# Fitting a nanobody to a bacterial DUF4326 protein

The surface this nanobody covers on its target, a bacterial DUF4326 domain-containing protein, consists mostly of loops, with contributions from helices and a strand. Aromatic rings lie among charged side chains, making a patch that is part greasy and part polar.

Target sequence: MNNVLILYPKLFNCYSKFSRKVLKITSSLGAATLVYPDDPNGLIEKFCEESSGKMTNKEFPNWTPDDITHAIIFDDGEEFIEETERLKESKKPLRLIGICITRVINIKTETEYQSEKSTPIYEYIGRGSYWGNPYSMFEEGEDREEVIRKYKYDFDFEKFPNKEKSEVYKLAGKRLGCFCKPQACHGDVLADFLNSWDDGK

Starting nanobody: EVQLVESGGGLVQPGGSLRLSCAASDYTLIYIEMGWYRQAPGKGREFVAAIFLFGTTKYADSVKGRFTISRDNSKNTVYLQMNSLRAEDTAVYYCAALSGDDEAKVYWGQGTQVTVSS

A model of the two together, with the target as the first chain:
């Protein structure tokens, strides 16, 4: 009986990469149960539905290494450090799948980013920046949702006048700095797109 | 609780100059954008100029080359140097500021009258 633990970050939302990697790793196992403490984007459920009964899913919040035969971790280098170490010590078969996660941060609280506009790991995206929201709450009323909706429309339909949508991939894996979090912000449009993007790897 | 205190408006002849100032009273906030809007009689409020946290500026086409916005972050103060003034620049000028917290708020001044008349 194969019980395959799957861990992936909530921000990771790319089914095509998820399914390609899980299928490749599990191809030699035949029928298996996919075990997980959480399935925040429904990726595991969808994979099982598409497996025509070969894979079943089991939510198991309090799993231990003794409950599983194999483990797959989608590894952003940050979220599952303790789980990875615990599984390595247990000698269970473990596959680490490297992923890039783009995160929107509030630089009022993460102050080390306030002095820089762009680095290999960080981009300021507040108003007045290259990726800033051109829709002003002064002119479009005071509704945060409206200015974000207009930004998303322009991004989705390639309406930005001075840049190509394809430039967004330069932001992949960076922290995107704003002052809005935990409130919704236009940076979420960029991060959500990038975290659902299949990098082919 | 944030007060935007404007000064520098007045009456000036065509081709003259004025310098507007606006100070924001709450030093605990980070103002990610400060700027100026104006409203002529019978017209809507229109954008004039903005300056952003890292010094990038933006101007309405109608004022480019004539107006210069600047800010002094140590004083939470924004300035608008208005040169080569024209009759169409006559308006009430409003200071505007956007705070950069998780509940980001837009603040407006009371307005200062600029009149360009011979």
């Amino acid at each position: 009986m194969n019980n395959v633990l799957i861990l992936y970050p909530k921000l990771f939302n790319c089914y095509s990469k998820f399914s390609r990697k899980v299928l490749k790793i599990t191809s030699s196992l035949g029928a298996a149960t996919l075990v997980y403490p959480d399935d925040p984007n429904g990726l595991i459920e969808k994979f099982c539905e598409e497996s025509s009964g070969k894979m079943t899913n089991k939510e198991f919040p309090n799993w231990t290494p003794d409950d599983i035969t194999h483990a797959i971790i989608f590894d952003d280098g940050e979220e599952f450090i303790e789980e990875t170490e615990r599984l390595k010590e247990s000698k269970k078969p473990l596959r680490l799948i490297g992923i890039c996660i783009t995160r929107v941060i509030n630089i009022k609280t993460e102050t080390e980013y306030q002095s820089e506009k762009s680095t290999p790991i960080y981009e300021y995206i507040g108003r007045g920046s290259y990726w800033g929201n051109p829709y002003s709450m002064f002119e479009e009323g005071e509704d945060r949702e409206e200015v974000i909706r207009k930004y998303k429309y322009d991004f989705d339909f390639e309406k930005f006048p001075n840049k190509e949508k394809s430039e967004v991939y330069k932001l992949a894996g960076k922290r995107l700095g704003c002052f809005c979090k935990p409130q919704a912000c236009h940076g979420d449009v960029l991060a959500d797109f990038l975290n659902s993007w299949d990098d082919g790897k | 609780e944030v007060q935007l205190v404007e000064s520098g408006g007045g009456l000036v002849q065509p081709g003259g100059s004025l310098r507007l100032s606006c100070a924001a009273s709450d030093y605990t906030l980070i103002y990610i954008e400060m700027g100026w809007y104006r409203q002529a009689p019978g017209k809507g409020r229109e954008f004039v100029a903005a300056i952003f946290l890292f010094g990038t500026t933006k101007y309405a086409d109608s004022v480019k080359g004539r107006f210069t916005i600047s800010r002094d972050n140590s004083k939470n103060t924004v300035y608008l140097q208005m040169n080569s003034l024209r009759a169409e620049d006559t308006a009430v000028y409003y200071c505007a500021a956007l705070s950069g917290d998780d509940e980001a708020k837009v603040y407006w001044g009371q307005g200062t009258q600029v009149t360009v008349s011979s």

Every structure and binding outcome here is a computer prediction, not a measurement. Residues are numbered sequentially along each chain, without an antibody numbering scheme. Mutations are always in the binder, and each design builds on the best design so far.

## 1. E33->D

E33, in CDR1, forms a salt bridge with target R127 and rests against target F138. Is E33->D better, worse or a tie? Worse, by prediction. Aspartate keeps the salt bridge but loses F138, and the binder shifts, trading contacts elsewhere. The shorter acid probably reaches the arginine only at a cost to the overall fit.

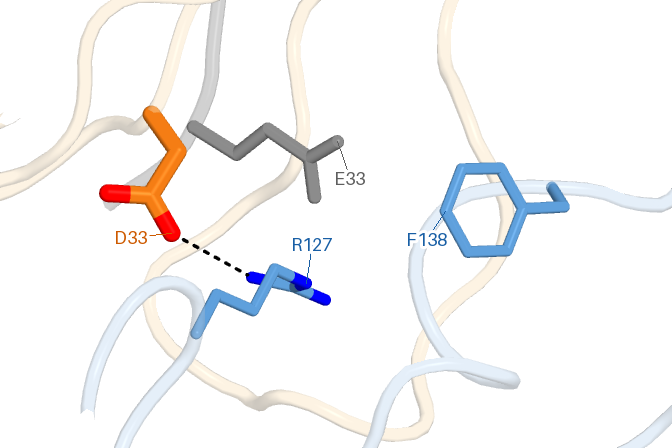
E33->D beside target R127 and F138, with the old side chain gray, the new one orange and target residues blue. Throughout, dashed lines are the polar contacts of just the one model drawn; the description keeps to bonds found in a majority of the models.

## 2. F52->Q

F52, in CDR2, lies against target R127 and G128. Would you expect F52->Q to loosen the binder's hold? Yes, the predicted hold loosens greatly, and no reliable pose emerges. A flexible, polar amide seems a poor substitute for a flat ring.

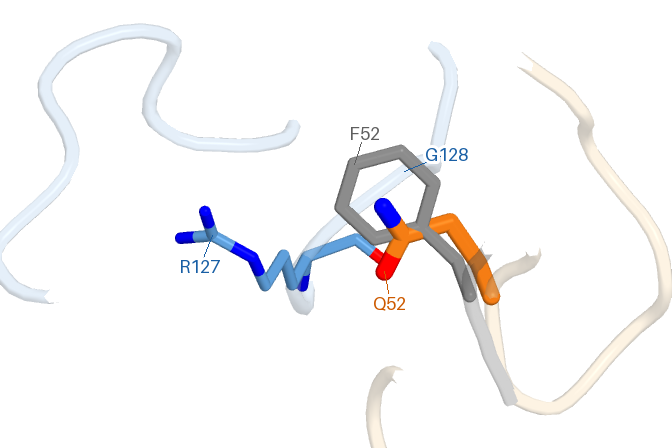
F52->Q beside target R127 and G128.

## 3. D102->M

D102, in CDR3, touches target P182. What does D102->M do to complex formation? It is predicted to change little, so aspartate stays. Methionine keeps P182, adds target K181 and makes a backbone hydrogen bond to target R144, yet these contacts bring no clear benefit.

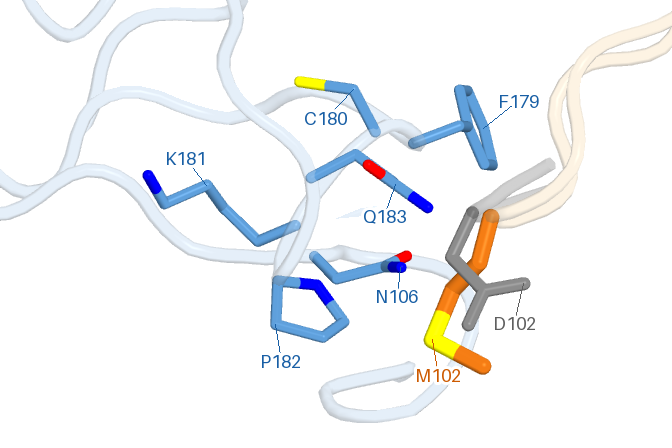
D102->M beside target N106 and F179 through Q183.

## 4. I30->Q + E33->G + A96->F

I30, in CDR1, touches target F179. E33 pairs with target R127 and, like A96 in CDR3, contacts target F138. Does binding survive all three mutations intact? No, it is predicted to weaken, and the pose becomes uncertain. Losing the salt bridge or crowding F138 could be responsible, but the effects cannot be separated.

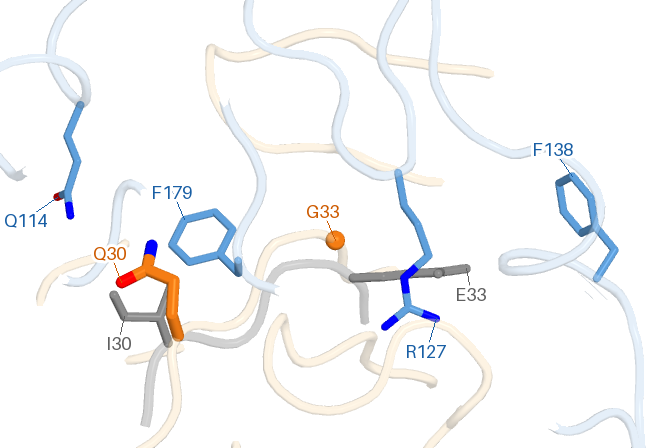
I30->Q + E33->G among target Q114, R127, F138 and F179.

## 5. L98->M + D102->E

In CDR3, L98 meets target F138 and D102 meets target P182. Should this pair of mutations raise or lower binding? The prediction is a rise, and both are carried forward. M98 touches target R127 as well as F138, while E102 keeps P182 and adds a backbone hydrogen bond to target R144. Longer reach may help, though neither mutation can take sole credit, and the same hydrogen bond brought no gain in design 3.

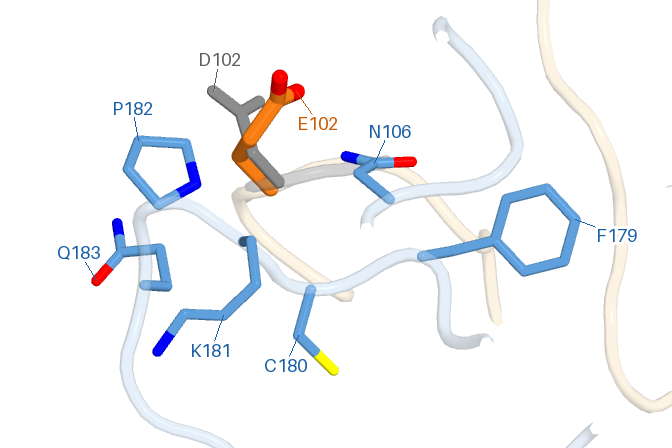
D102->E beside target N106 and F179 through Q183.

## 6. G100->M

G100, in CDR3, only grazes target F179. Is G100->M deleterious? Yes, computed binding falls. Methionine settles against target F179 and C180, so the contacts do not explain the loss. Perhaps this version of the loop benefits from glycine's flexibility.

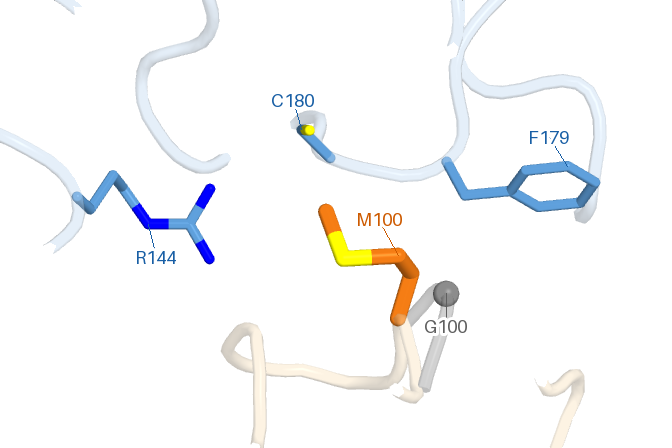
G100->M near target R144, F179 and C180.

## 7. L53->F

L53, in CDR2, leans on target F179. Does L53->F win, lose or tie? It wins on predicted binding and joins the best design so far. The ring keeps F179 and reaches target Q114 and Y124, while the binder's F54 picks up target S115 and E116. The larger aromatic side chain appears to fill this space more completely.

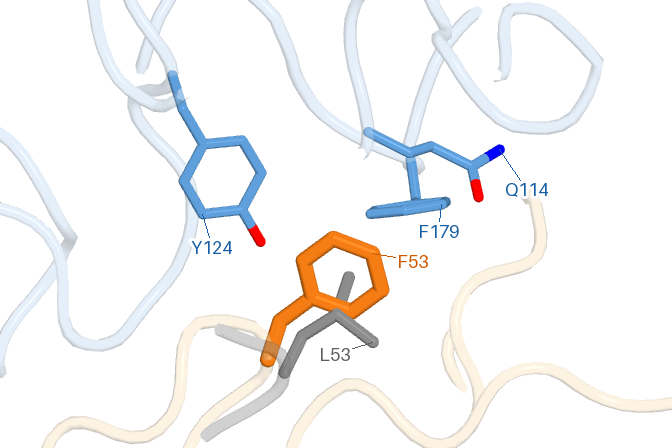
L53->F among target Q114, Y124 and F179.

## 8. I32->E + E33->N

I32, in CDR1, contacts target F179, and E33 engages target R127 and F138. Would these mutations loosen the hold? Yes, the modelled hold is far weaker, with no dependable pose. The pair puts a charge where a hydrophobic contact was and removes the charge facing the arginine, and either could hurt.

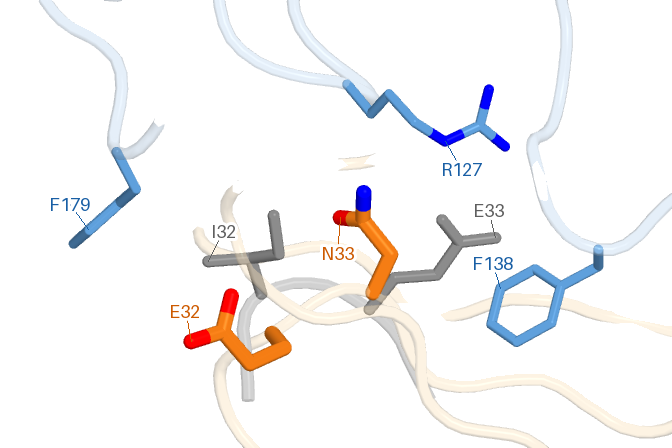
I32->E + E33->N laid onto the earlier pose, with target R127, F138 and F179.

## 9. G100->M

With F53 now in the binder, G100 still just brushes target F179. How does G100->M affect complex formation here? It is predicted to be disfavoured. Methionine contacts target K108 and F179, but the binder's E102 loses its backbone hydrogen bond to target R144. Making room for the side chain may disturb the loop.

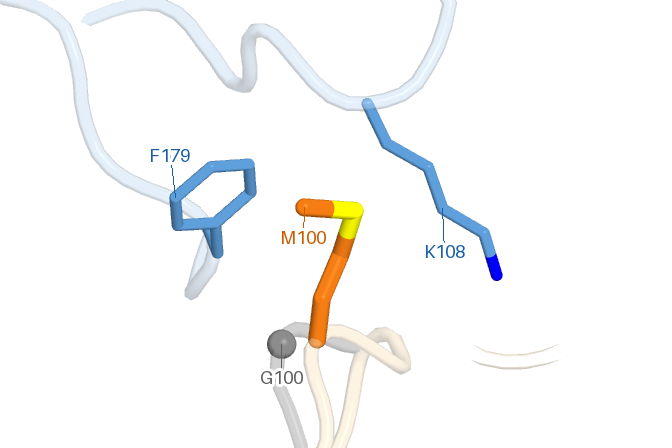
G100->M near target K108 and F179.

## 10. E33->P

E33 still holds target R127 and touches target F138. Does binding come through E33->P unharmed? No, predicted binding drops sharply, and the binder cannot be placed with confidence. Proline cannot form the salt bridge and may also distort the backbone.

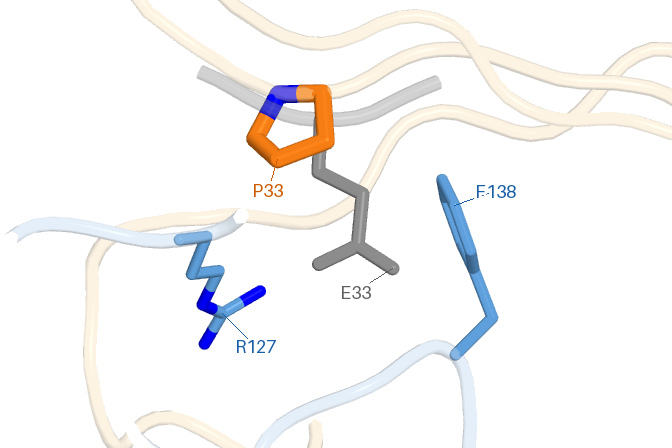
E33->P beside target R127 and F138.

## 11. F52->T

The ring of F52 covers target R127 and G128. Would F52->T be expected to raise or lower binding? Lower it, by a wide predicted margin. No trustworthy pose results. Small, branched threonine probably cannot cover the same surface.

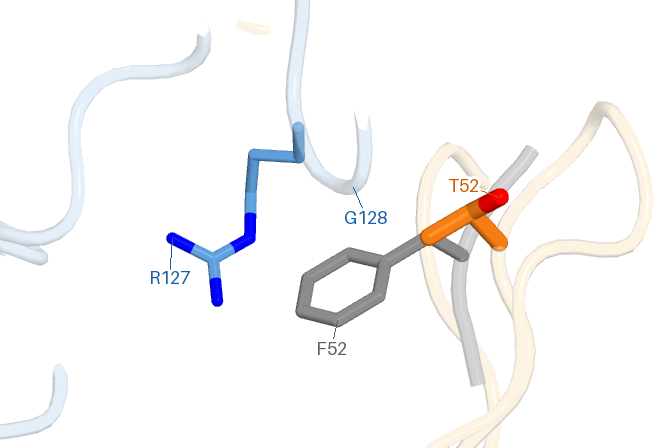
F52->T beside target R127 and G128.

## 12. F52->Y

F52->Y adds a hydroxyl to the ring facing target R127 and G128. Is it harmful? No, it is predicted to be about neutral, and phenylalanine stays. Tyrosine makes the same contacts, which suggests that the ring is what glutamine and threonine lack.

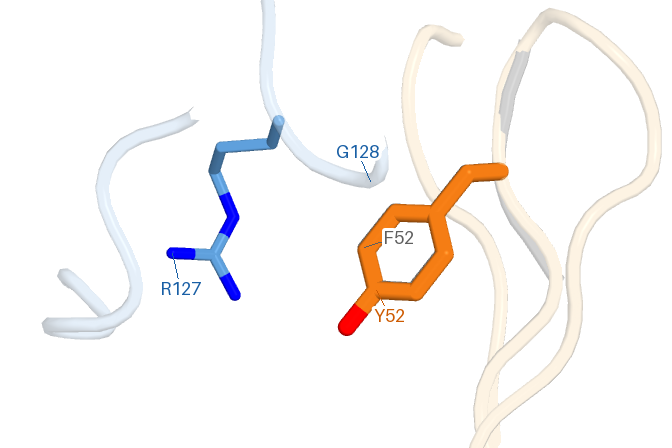
F52->Y beside target R127 and G128.

## 13. G100->M + V106->P + Y107->L

In CDR3, G100 skims target F179, V106 rests on target M137 and F138, and Y107 hardly reaches F138. Is the triple mutant better, worse or level? Better in predicted binding, so all three mutations are kept.

M100 contacts target K108 and F179, while P106 and L107 touch what their predecessors did. The binder's I30 loses F179, and its E103 loses a backbone hydrogen bond to target R144. Since G100->M alone is unfavourable on this same background in design 9, one or both companions must tip the balance. Proline may shape the loop to suit methionine, but the contacts do not settle it.

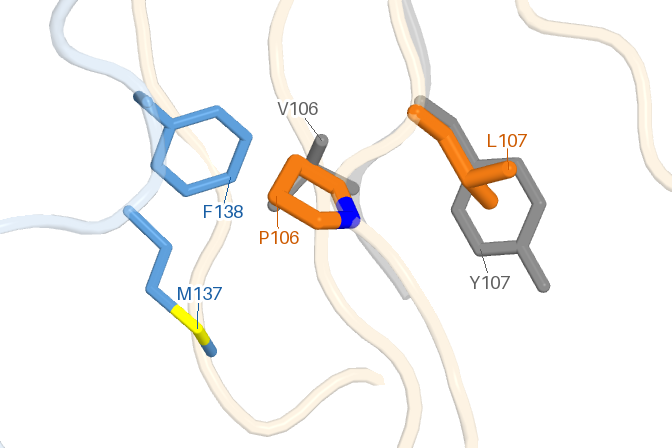
V106->P + Y107->L beside target M137 and F138.

## 14. E33->Q

E33->Q swaps the acid touching target R127 and F138 for an amide of similar size. Would you expect a looser hold? Yes, the predicted hold is much looser. Glutamine keeps F138 but loses the salt bridge, the clearest sign that the negative charge itself matters.

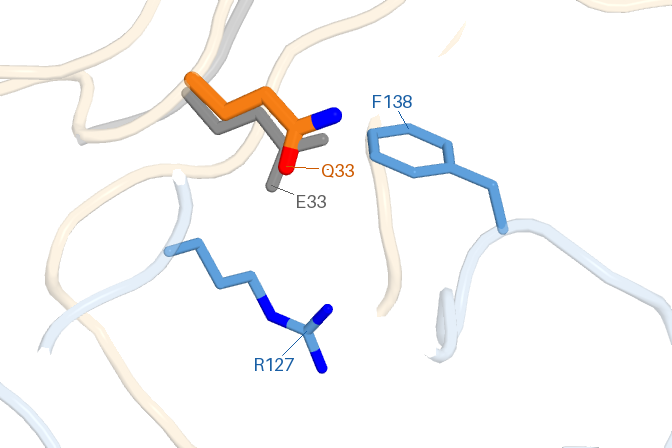
E33->Q beside target R127 and F138.

## 15. A104->G

A104, in CDR3, makes only glancing contact with target R144. What does A104->G mean for complex formation? It is predicted to be favoured, and the mutation is carried forward.

Glycine itself merely brushes target M137 and R144. Its neighbour E103, however, gains a salt bridge and a backbone hydrogen bond to R144, plus contact with target F179. Meanwhile, binder E102 and P106 release target P182 and M137, respectively. A more flexible backbone plausibly lets E103 turn toward the arginine.

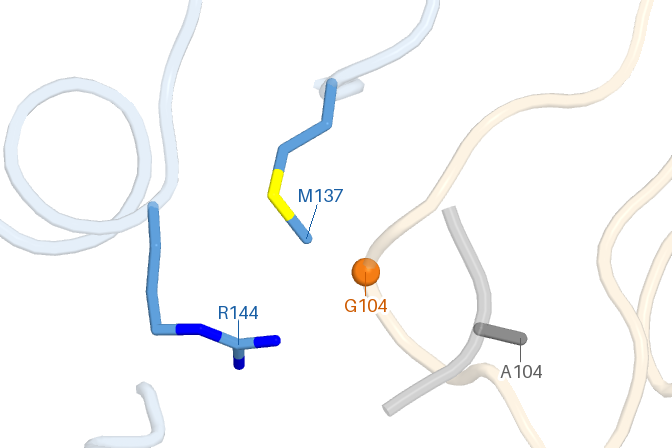
A104->G near target M137 and R144, with the old binder laid onto the new pose.

## 16. F52->L + F53->L

F52 sits on target R127 and G128, and F53 on target Q114, Y124 and F179. Does binding withstand two leucines here? No, it is predicted to weaken severely, leaving no convincing pose. The change at 53 undoes the gain of design 7, and losing the ring at 52 probably adds to the damage.

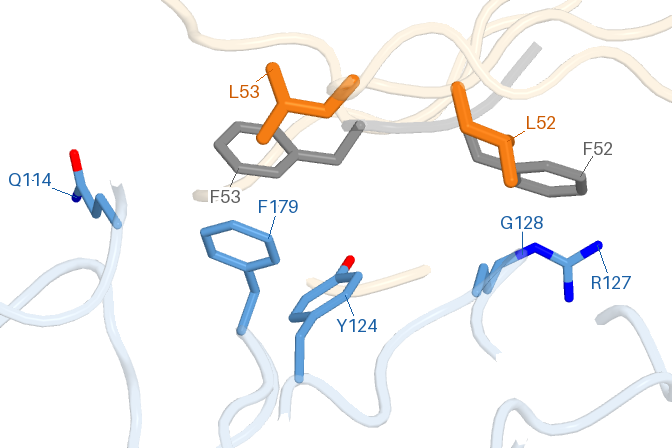
F52->L + F53->L among target Q114, Y124, R127, G128 and F179.

## 17. F52->Q + F54->K

F52 contacts target R127 and G128, while F54, also in CDR2, lies along target Q114 through K117 and Y124. Should this pair send binding up or down? Far down, according to the prediction, with the pose unresolved. F52->Q is already very costly alone in design 2, so this says little about lysine at 54.

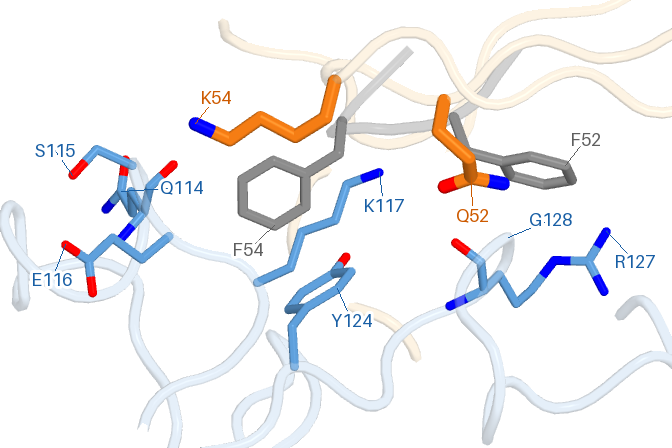
F52->Q + F54->K laid onto the earlier pose, with target Q114 through K117, Y124, R127 and G128.

## 18. E33->K + F54->H + A97->S

E33 engages target R127 and F138, F54 covers target Q114 through K117 and Y124, and A97, in CDR3, scarcely meets F138. Is this combination deleterious? Yes, strongly so in the prediction, and no pose is reliable. Lysine probably repels R127, though the other two mutations may contribute.

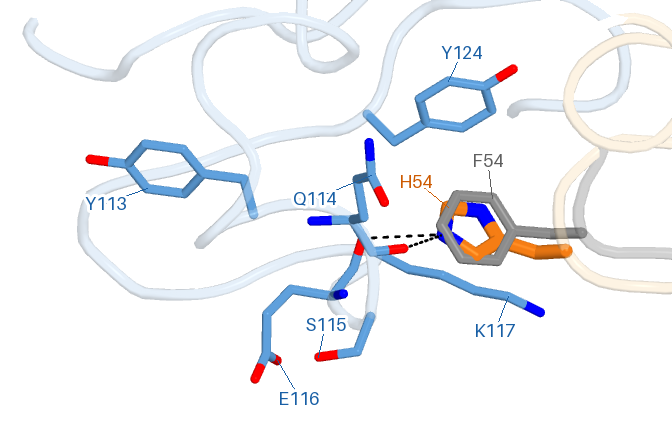
F54->H beside target Y113 through K117 and Y124.

## What this target wants from a binder

The best design overall is design 15, which carries L53->F + L98->M + G100->M + D102->E + A104->G + V106->P + Y107->L. It is predicted to bind far better than the starting nanobody, and its interface is modelled with confidence.

Final sequence: EVQLVESGGGLVQPGGSLRLSCAASDYTLIYIEMGWYRQAPGKGREFVAAIFFFGTTKYADSVKGRFTISRDNSKNTVYLQMNSLRAEDTAVYYCAAMSMDEEGKPLWGQGTQVTVSS

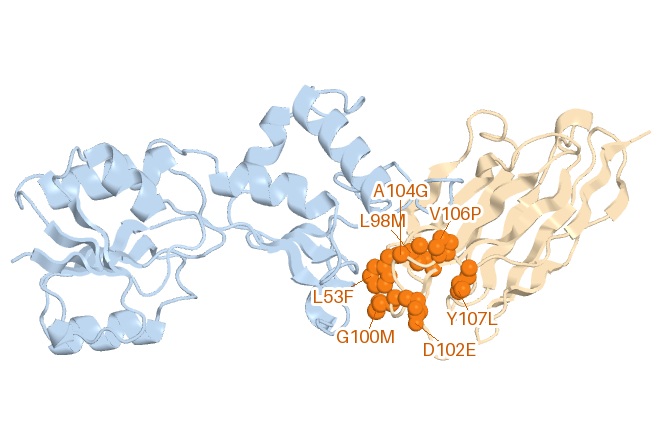
The final complex, with the target pale blue, the binder pale orange and side chains that differ from the start as orange spheres.

The predictions favour glutamate at binder position 33, where both charge and length appear to matter for pairing with target R127. They also favour aromatic rings in CDR2: phenylalanine or tyrosine at 52, against target R127 and G128, and phenylalanine over leucine at 53, against target Y124 and F179. Binder F54 covers the adjoining surface, although it is never mutated alone.

Two target phenylalanines gather largely hydrophobic partners. F138 is surrounded by binder A96, M98 and P106 and the framework residues Y37 and W108, while F179 meets binder I32, F53 and M100. Nearby, binder D101 and E103 form salt bridges with target K108 and R144, respectively, and glycine is favoured at 104, probably because it helps position E103.

The predictions argue against shortening, neutralising or reversing the acid at 33, and against removing the rings at 52 and 53. They also discourage adding bulk to CDR3 simply to gain contacts: methionine at 100 is unfavourable alone and appears in an improved design only alongside the mutations at 106 and 107.